Substitutions in a minibinder for a Laribacter Gp37 protein

The target was the Gp37 domain containing protein from Laribacter hongkongensis.

Target sequence: MLHQTEAGLIRQLQDSLPASVEVCGCPENREELRRPFDDGRVLVVYGGGKSAAPRDASGAGQYRSEEWMLVIQHAKRSRLIGLVDAVTLILTGFRPPGAAGRMRHVADSSPEVLDATWSLFQTWHIDAALVPLADPQDLHRFVPIFTKEP

Starting binder: SEDEDNEYLLAFARQMVRFILETYGDGEDSFEYFSSPLNWLARLLSDSAGFDPDTTAEDIIEFLLREE

This is the structural model for those sequences.
Amino acid sequence: MLHQTEAGLIRQLQDSLPASVEVCGCPENREELRRPFDDGRVLVVYGGGKSAAPRDASGAGQYRSEEWMLVIQHAKRSRLIGLVDAVTLILTGFRPPGAAGRMRHVADSSPEVLDATWSLFQTWHIDAALVPLADPQDLHRFVPIFTKEP
Amino acid sequence: SEDEDNEYLLAFARQMVRFILETYGDGEDSFEYFSSPLNWLARLLSDSAGFDPDTTAEDIIEFLLREE
Repeated sequence: MLHQTEAGLIRQLQDSLPASVEVCGCPENREELRRPFDDGRVLVVYGGGKSAAPRDASGAGQYRSEEWMLVIQHAKRSRLIGLVDAVTLILTGFRPPGAAGRMRHVADSSPEVLDATWSLFQTWHIDAALVPLADPQDLHRFVPIFTKEP
Repeated sequence: SEDEDNEYLLAFARQMVRFILETYGDGEDSFEYFSSPLNWLARLLSDSAGFDPDTTAEDIIEFLLREE
């Protein structure tokens, strides 16, 4: 699921990159997007996904194709290139939680500078599966924002 | 300043949209397939650039692609 995949990507990058590199999800406002960082930053951005039709009339499950974007940033171009290489190696062959397979690199942008920050965009493809809940009470195991309070 | 933050946001948004279009094309499926980052950019822009609340992500992308 998207929450699980996002958290898994962030955790995988955090565990492998130096602690000085910030890894986070989408900033929710322009101030957070422009916020200074010390050594480097990687933003994990869900791109979108499409689901295949269910395999049978029961609708018991669906495959989906997801595109995920990374925004990789550093104050120095040479440091950005090294960070891009590191991110690429860390994620090559990684199987995110909830994925149906290993993620695949799709594309890089060229490096560009904006307001003294160098950035590069990557996209990655993740195959996932939608599996019905066996028990509706298990919803909280997968999506914490749907946990009902007693 | 707020004007400098808005200029940064617009430039960043244009870079991301250009990359999406260069990588995935400009067909209708591409905009639906990348609705999440496009809606994220639209949210950031509507907070700072004074867009009408009824403005869609597609309207904002069209605005960004005019480059003027």

All structures and binding outcomes described here were predicted by computer, and none was measured.

The first design carried Y33R/F34R/P37A/S48V and, computationally, bound comparably to the starting binder. All four positions lay in the binder's second helix. Y33 had rested against target G49, K50 and E67 and hydrogen bonded to the backbone of target G48 and S65, while F34 had leaned on target G47 and E67. The arginines only grazed the target's glycine-rich strand, and the contacts of binder A37 and V48 were similarly faint. Binder W40 picked up target V45, but the contacts did not explain why so many losses cost so little. The starting binder remained the current lead.

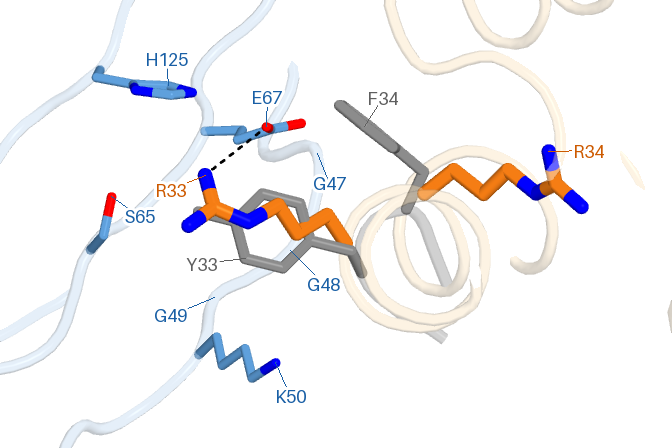
Y33R/F34R near target G47, G48, G49, K50 and E67, with old side chains in gray, new ones in orange and target residues in blue. Each close-up shows one of several predicted models, with close polar atoms joined by dashes; the text goes by what most predictions agree on, which may be fewer bonds.

Following E4R/L9Q/M16F/Y24H, the binder was predicted to bind far less tightly than the current lead, and the design was dropped. In the first helix, E4 and L9 had only brushed the target. Binder M16, however, had packed against target M69 and F121, and binder Y24 had hydrogen bonded to target E67 and T123. A rigid phenyl ring may have crowded the first site, or the shorter histidine may have fallen short at the second. With no reliable bound structure, the cause could not be assigned.

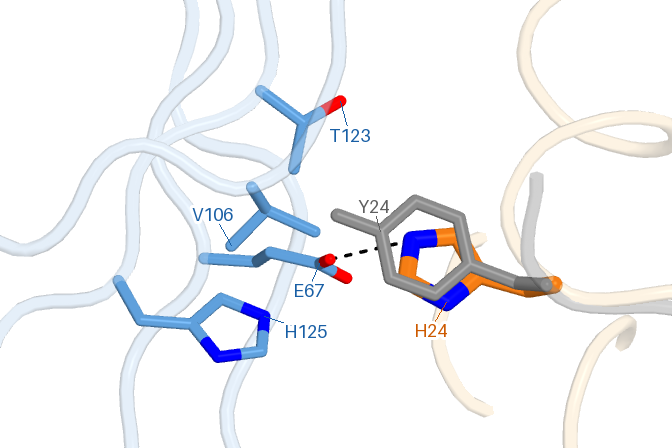
Y24H beside target E67, V106, T123 and H125.

With M16D installed, the design was expected to be a far inferior binder, and it was set aside. It too lacked a convincing bound structure. Aspartate put a short, charged side chain where methionine had met the nonpolar faces of target M69 and F121. Stripping water from a charge without giving it a partner is costly, which probably explained the result.

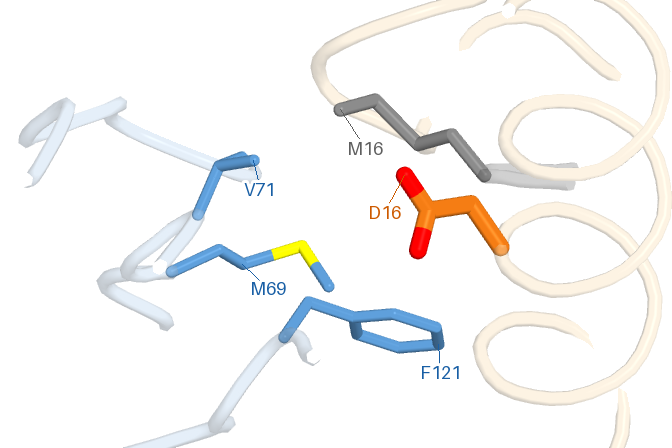
M16D among target M69, V71 and F121.

The I20M variant was predicted to associate with the target more readily than the current lead, and it took over that role. Both side chains packed on target M69 from the first helix, so the visible changes lay elsewhere. Binder E32 gained a backbone hydrogen bond to target G49, and binder F34 and S35 gained them to target G47, although binder Y33 lost its bond to target G48. Binder D5 also moved away from the like charge of target E31. Unbranched, flexible methionine may have let the binder settle more closely along the strand.

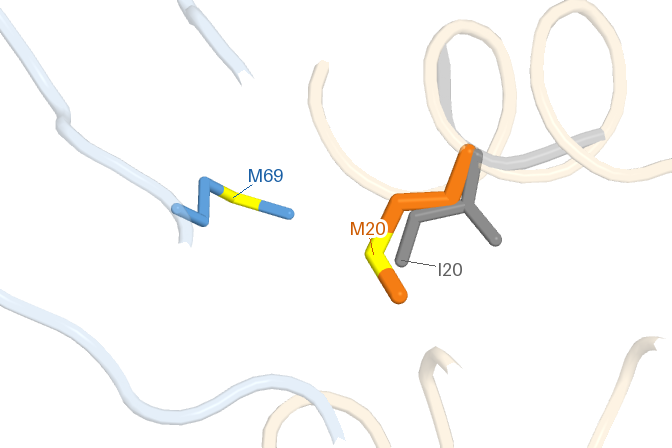
I20M next to target M69.

Relative to the current lead, D5E/Y33R/S35L/L44K made the modelled interaction much weaker, so none of it was kept. Binder R33 formed a salt bridge with target E67, but much else was lost. In the first helix, E5 gave up aspartate's salt bridge to target R34 and sat near the negative target E31. Binder L35 and K44 made no lasting contact, where serine had bonded to the backbone of target G47 and leucine had packed on target N29. Binder E32, F34 and S36 also lost hydrogen bonds to the strand, whose loosening plausibly outweighed the new charge pair.

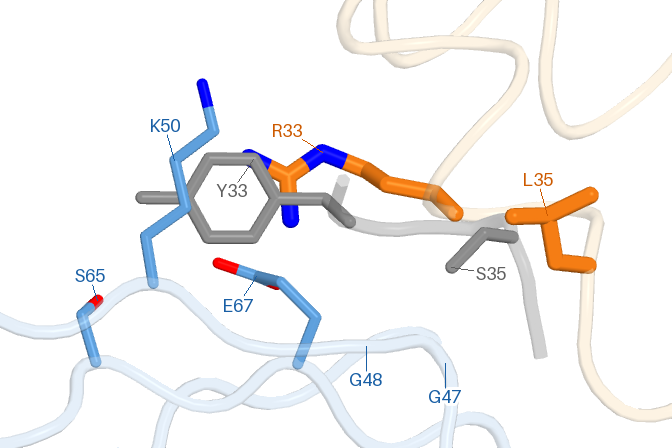
Y33R/S35L near target G47, G48, K50 and E67.

E32F/Y33F, compared with the current lead, produced tighter predicted binding and was carried forward alongside I20M. Binder F32 gave up glutamate's salt bridge to target K50 and its backbone bond to target G49, but still packed on the lysine. Binder F33 spread across target G49, K50, S65 and E67, whereas tyrosine had packed only on the glutamate in the previous lead. Glycine leaves a strand's surface exposed, and lysine and glutamate have nonpolar stems, so flat rings could plausibly lie well here. Neither substitution was tested alone.

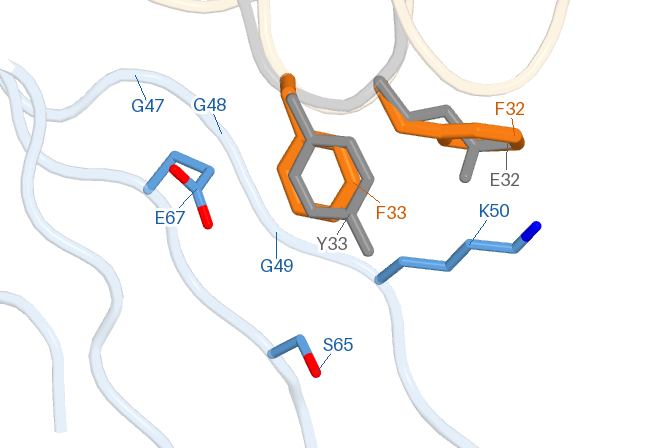
E32F/Y33F beside target G49, K50, S65 and E67.

Computationally, the binder carrying Y24N/F34M/S36G/A49P bound unfavorably compared with the current lead, and it was discarded. Binder N24 kept the hydrogen bond to target E67 but lost the one to target T123, along with tyrosine's packing. Binder G36 retained its backbone bond to target G47 but, lacking a side chain, no longer engaged target Y46. Binder M34 stayed at the fringe and P49 had no steady contact. Glycine and proline both tend to destabilize helices, so the fold may have suffered as well as the interface.

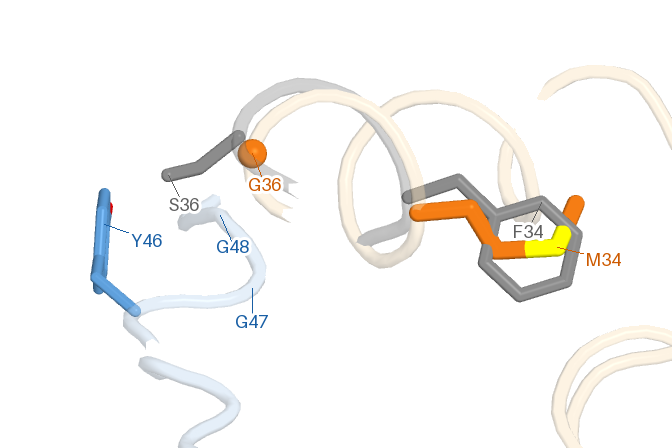
S36G/F34M along target Y46, G47 and G48.

Following Q15L, the binder was expected to bind about as tightly as the current lead, which stayed in place. From the first helix, leucine packed on target E112, L114 and F121 just as glutamine had, but could not hydrogen bond to the glutamate. A better match to the nonpolar neighbors may have offset the missing bond.

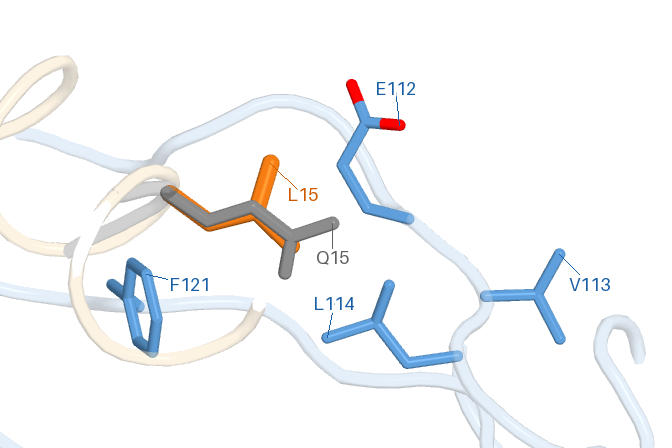
Q15L beside target E112, L114 and F121.

With D5L/F19H installed, the design was predicted to be an inferior binder and was not retained. Binder L5 traded the salt bridge to target R34 for packing along target R30, E31 and R34. Binder F19, in the first helix, had covered a broad patch made of target M69, A107 to S109, and F121 to T123. Histidine gained a hydrogen bond to target T123 but stopped packing on target M69 and Q122, and binder Y24 lost its own bond to that threonine. Either substitution could have been responsible.

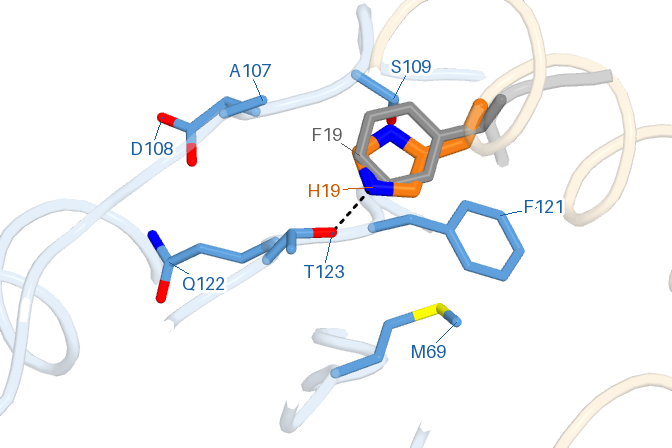
F19H near target M69, A107, D108, S109, F121 and T123.

The variant with F19H alone was predicted to associate far less readily than the current lead, and it was also dropped. Histidine kept most of phenylalanine's neighbors and again hydrogen bonded to target T123, while binder Y24 again lost that bond. Even a new salt bridge from binder R18 to target E112 did not compensate. The patch seemed to prefer a fully nonpolar ring to a smaller, polar one. The milder decline in the previous design also suggested that D5L had been helping.

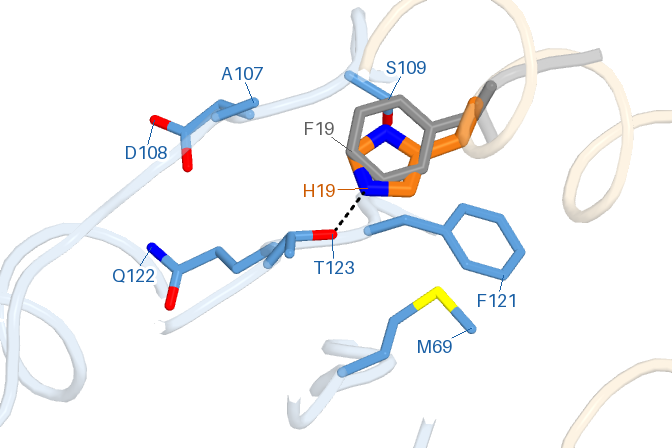
F19H among target M69, A107, S109, F121, Q122 and T123.

Relative to the current lead, F19T/L44M made the computed interaction much weaker, and the lead was unchanged. No dependable bound structure emerged. Methionine was a mild replacement for binder L44, which had packed on target N29, whereas threonine was much too small to cover the surface under binder F19. Given the histidine result, losing the phenyl ring was the likelier cause.

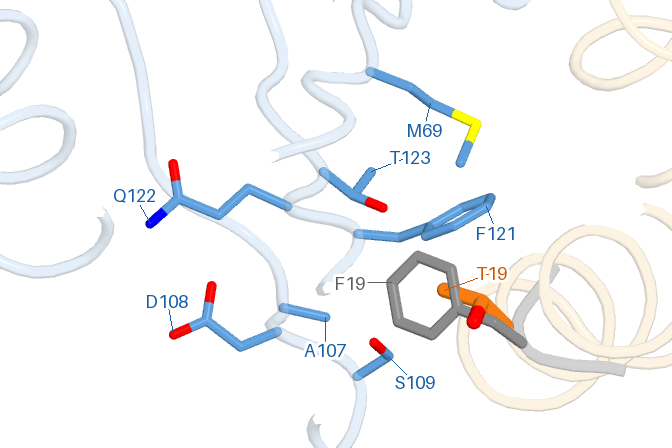
F19T near target M69, A107, D108, S109, F121 and T123.

D5Y/Y24K, compared with the current lead, produced far looser predicted binding and was abandoned. Again the binder could not be placed with confidence. Tyrosine removed the charge that had paired binder D5 with target R34 and added considerable bulk. Lysine might in principle have paired with target E67, but it lacked the ring with which binder Y24 had packed on target E67 and T123. Every replacement of Y24 had come in a poorer design, though always with other substitutions.

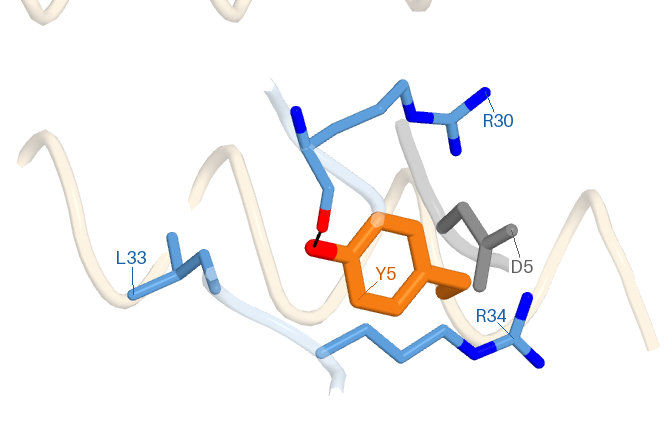
D5Y beside target R30, L33 and R34.

Computationally, the binder carrying D5L/L9V/Q15L/P37A bound favorably compared with the current lead and replaced it. Binder L5 lay along target R30, E31 and R34, giving up a salt bridge but also removing a negative charge near the glutamate. Binder V9 packed on target L33 as well as R30, and L15 kept glutamine's packing partners. In the second helix, A37 formed backbone hydrogen bonds with target Y46 and G47 and packed on target M69. Proline has no backbone NH to donate, so alanine offered a bonding option that had been missing.

Binder M16 also reached target V71, and binder F32 bonded to the backbone of target G49. The credit could not be divided, although Q15L had been neutral alone and P37A had earlier appeared in a neutral combination.

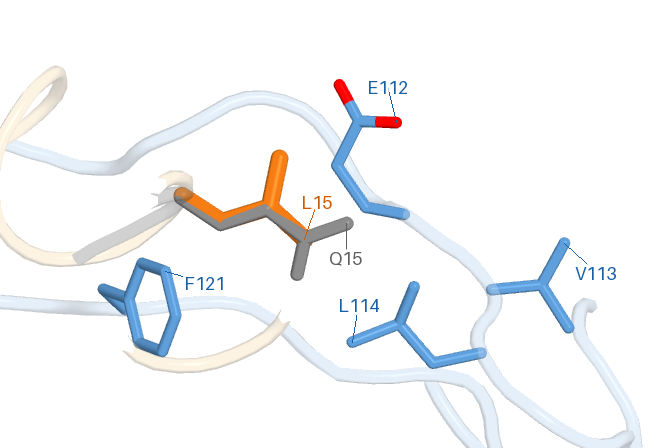
Q15L near target E112, V113, L114 and F121.

Following T23V/F34S, the binder was predicted to bind less tightly than the current lead, so neither substitution was kept. In the first helix, V23 packed on target A107, which threonine had only brushed. Binder S34 lost even the light contact that phenylalanine had made with target G47, G48 and M69. Elsewhere, binder M16 left target V71 and binder Y24 lost its bond to target T123, suggesting a small shift across the interface.

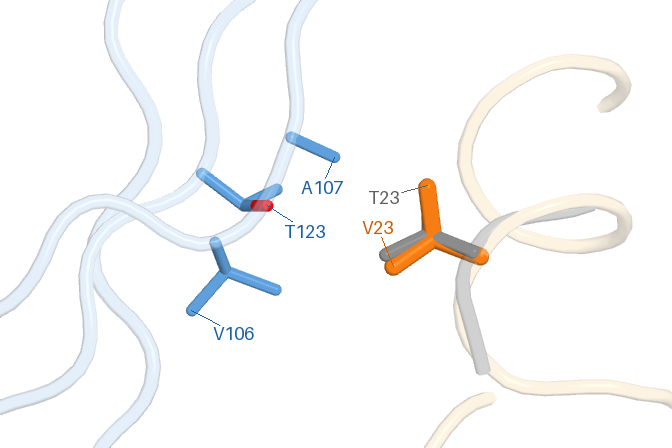
T23V beside target V106, A107 and T123.

With S35A installed, the design was expected to be a roughly equivalent binder, and the current lead stood. Alanine kept serine's hydrogen bond to target G47, which ran between backbones and needed no hydroxyl. Binder M16 slipped off target V71 at no apparent cost.

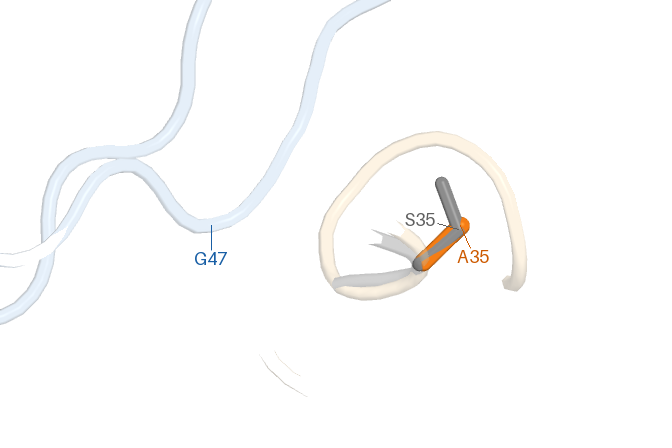
S35A next to target G47.

The variant with F34S alone was predicted to associate less readily than the current lead and was not adopted. Both side chains only skimmed the glycine-rich strand, so their direct contacts did not explain the decline. However, binder F32 lost its backbone bond to target G49, and binder F33 no longer packed on target K50. The ring may have supported these neighbors, although arginine had been tolerated here in the first design. F34S could therefore have accounted for the decline seen with T23V/F34S.

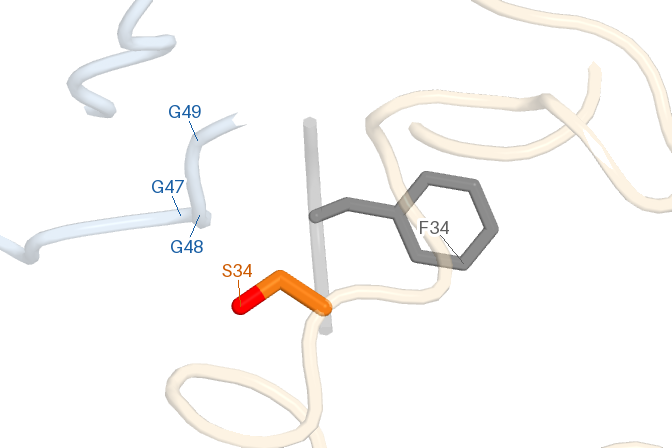
F34S near target G47, G48 and G49, with the old binder laid onto the new pose.

The best design overall carried D5L/L9V/Q15L/I20M/E32F/Y33F/P37A. It was predicted to bind far better than the starting binder, with a confidently modelled interface.

Final binder: SEDELNEYVLAFARLMVRFMLETYGDGEDSFFFFSSALNWLARLLSDSAGFDPDTTAEDIIEFLLREE

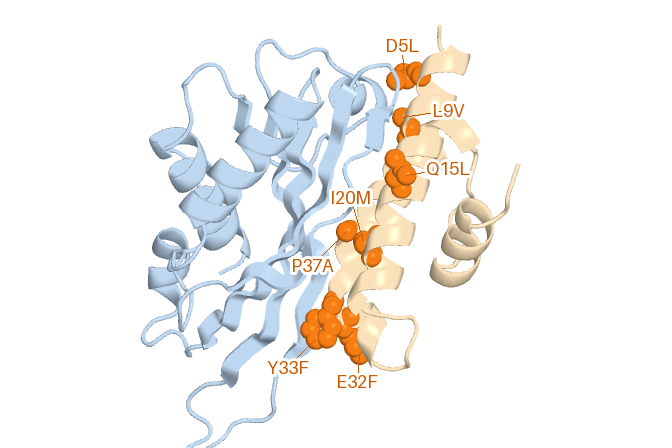
The whole final complex, with the target in pale blue, the binder in pale orange and side chains that differ from the start as orange spheres.

The predictions favored a nonpolar face on the binder's first helix, with M16, F19 and M20 covering the target surface around M69 and F121. The clearest evidence was for phenylalanine at binder position 19 and methionine at 16 and 20, while position 15 accepted glutamine or leucine. Binder Y24 appeared to suit target E67 and T123 by offering both a ring and a hydroxyl, and aliphatic residues at binder positions 5 and 9 fitted the target helix from R30 to R34. Binder Y8, F12 and W40 also packed around target L33, but were never varied.

From the second helix, the predictions favored backbone hydrogen bonds to target Y46 through G49, with small residues at binder positions 35 to 37 and phenylalanines at 32 to 34. They disfavored aspartate at binder position 16, a polar ring at 19 and serine at 34, and less certainly any replacement of Y24. New salt bridges did not rescue designs that lost nonpolar packing or backbone pairing.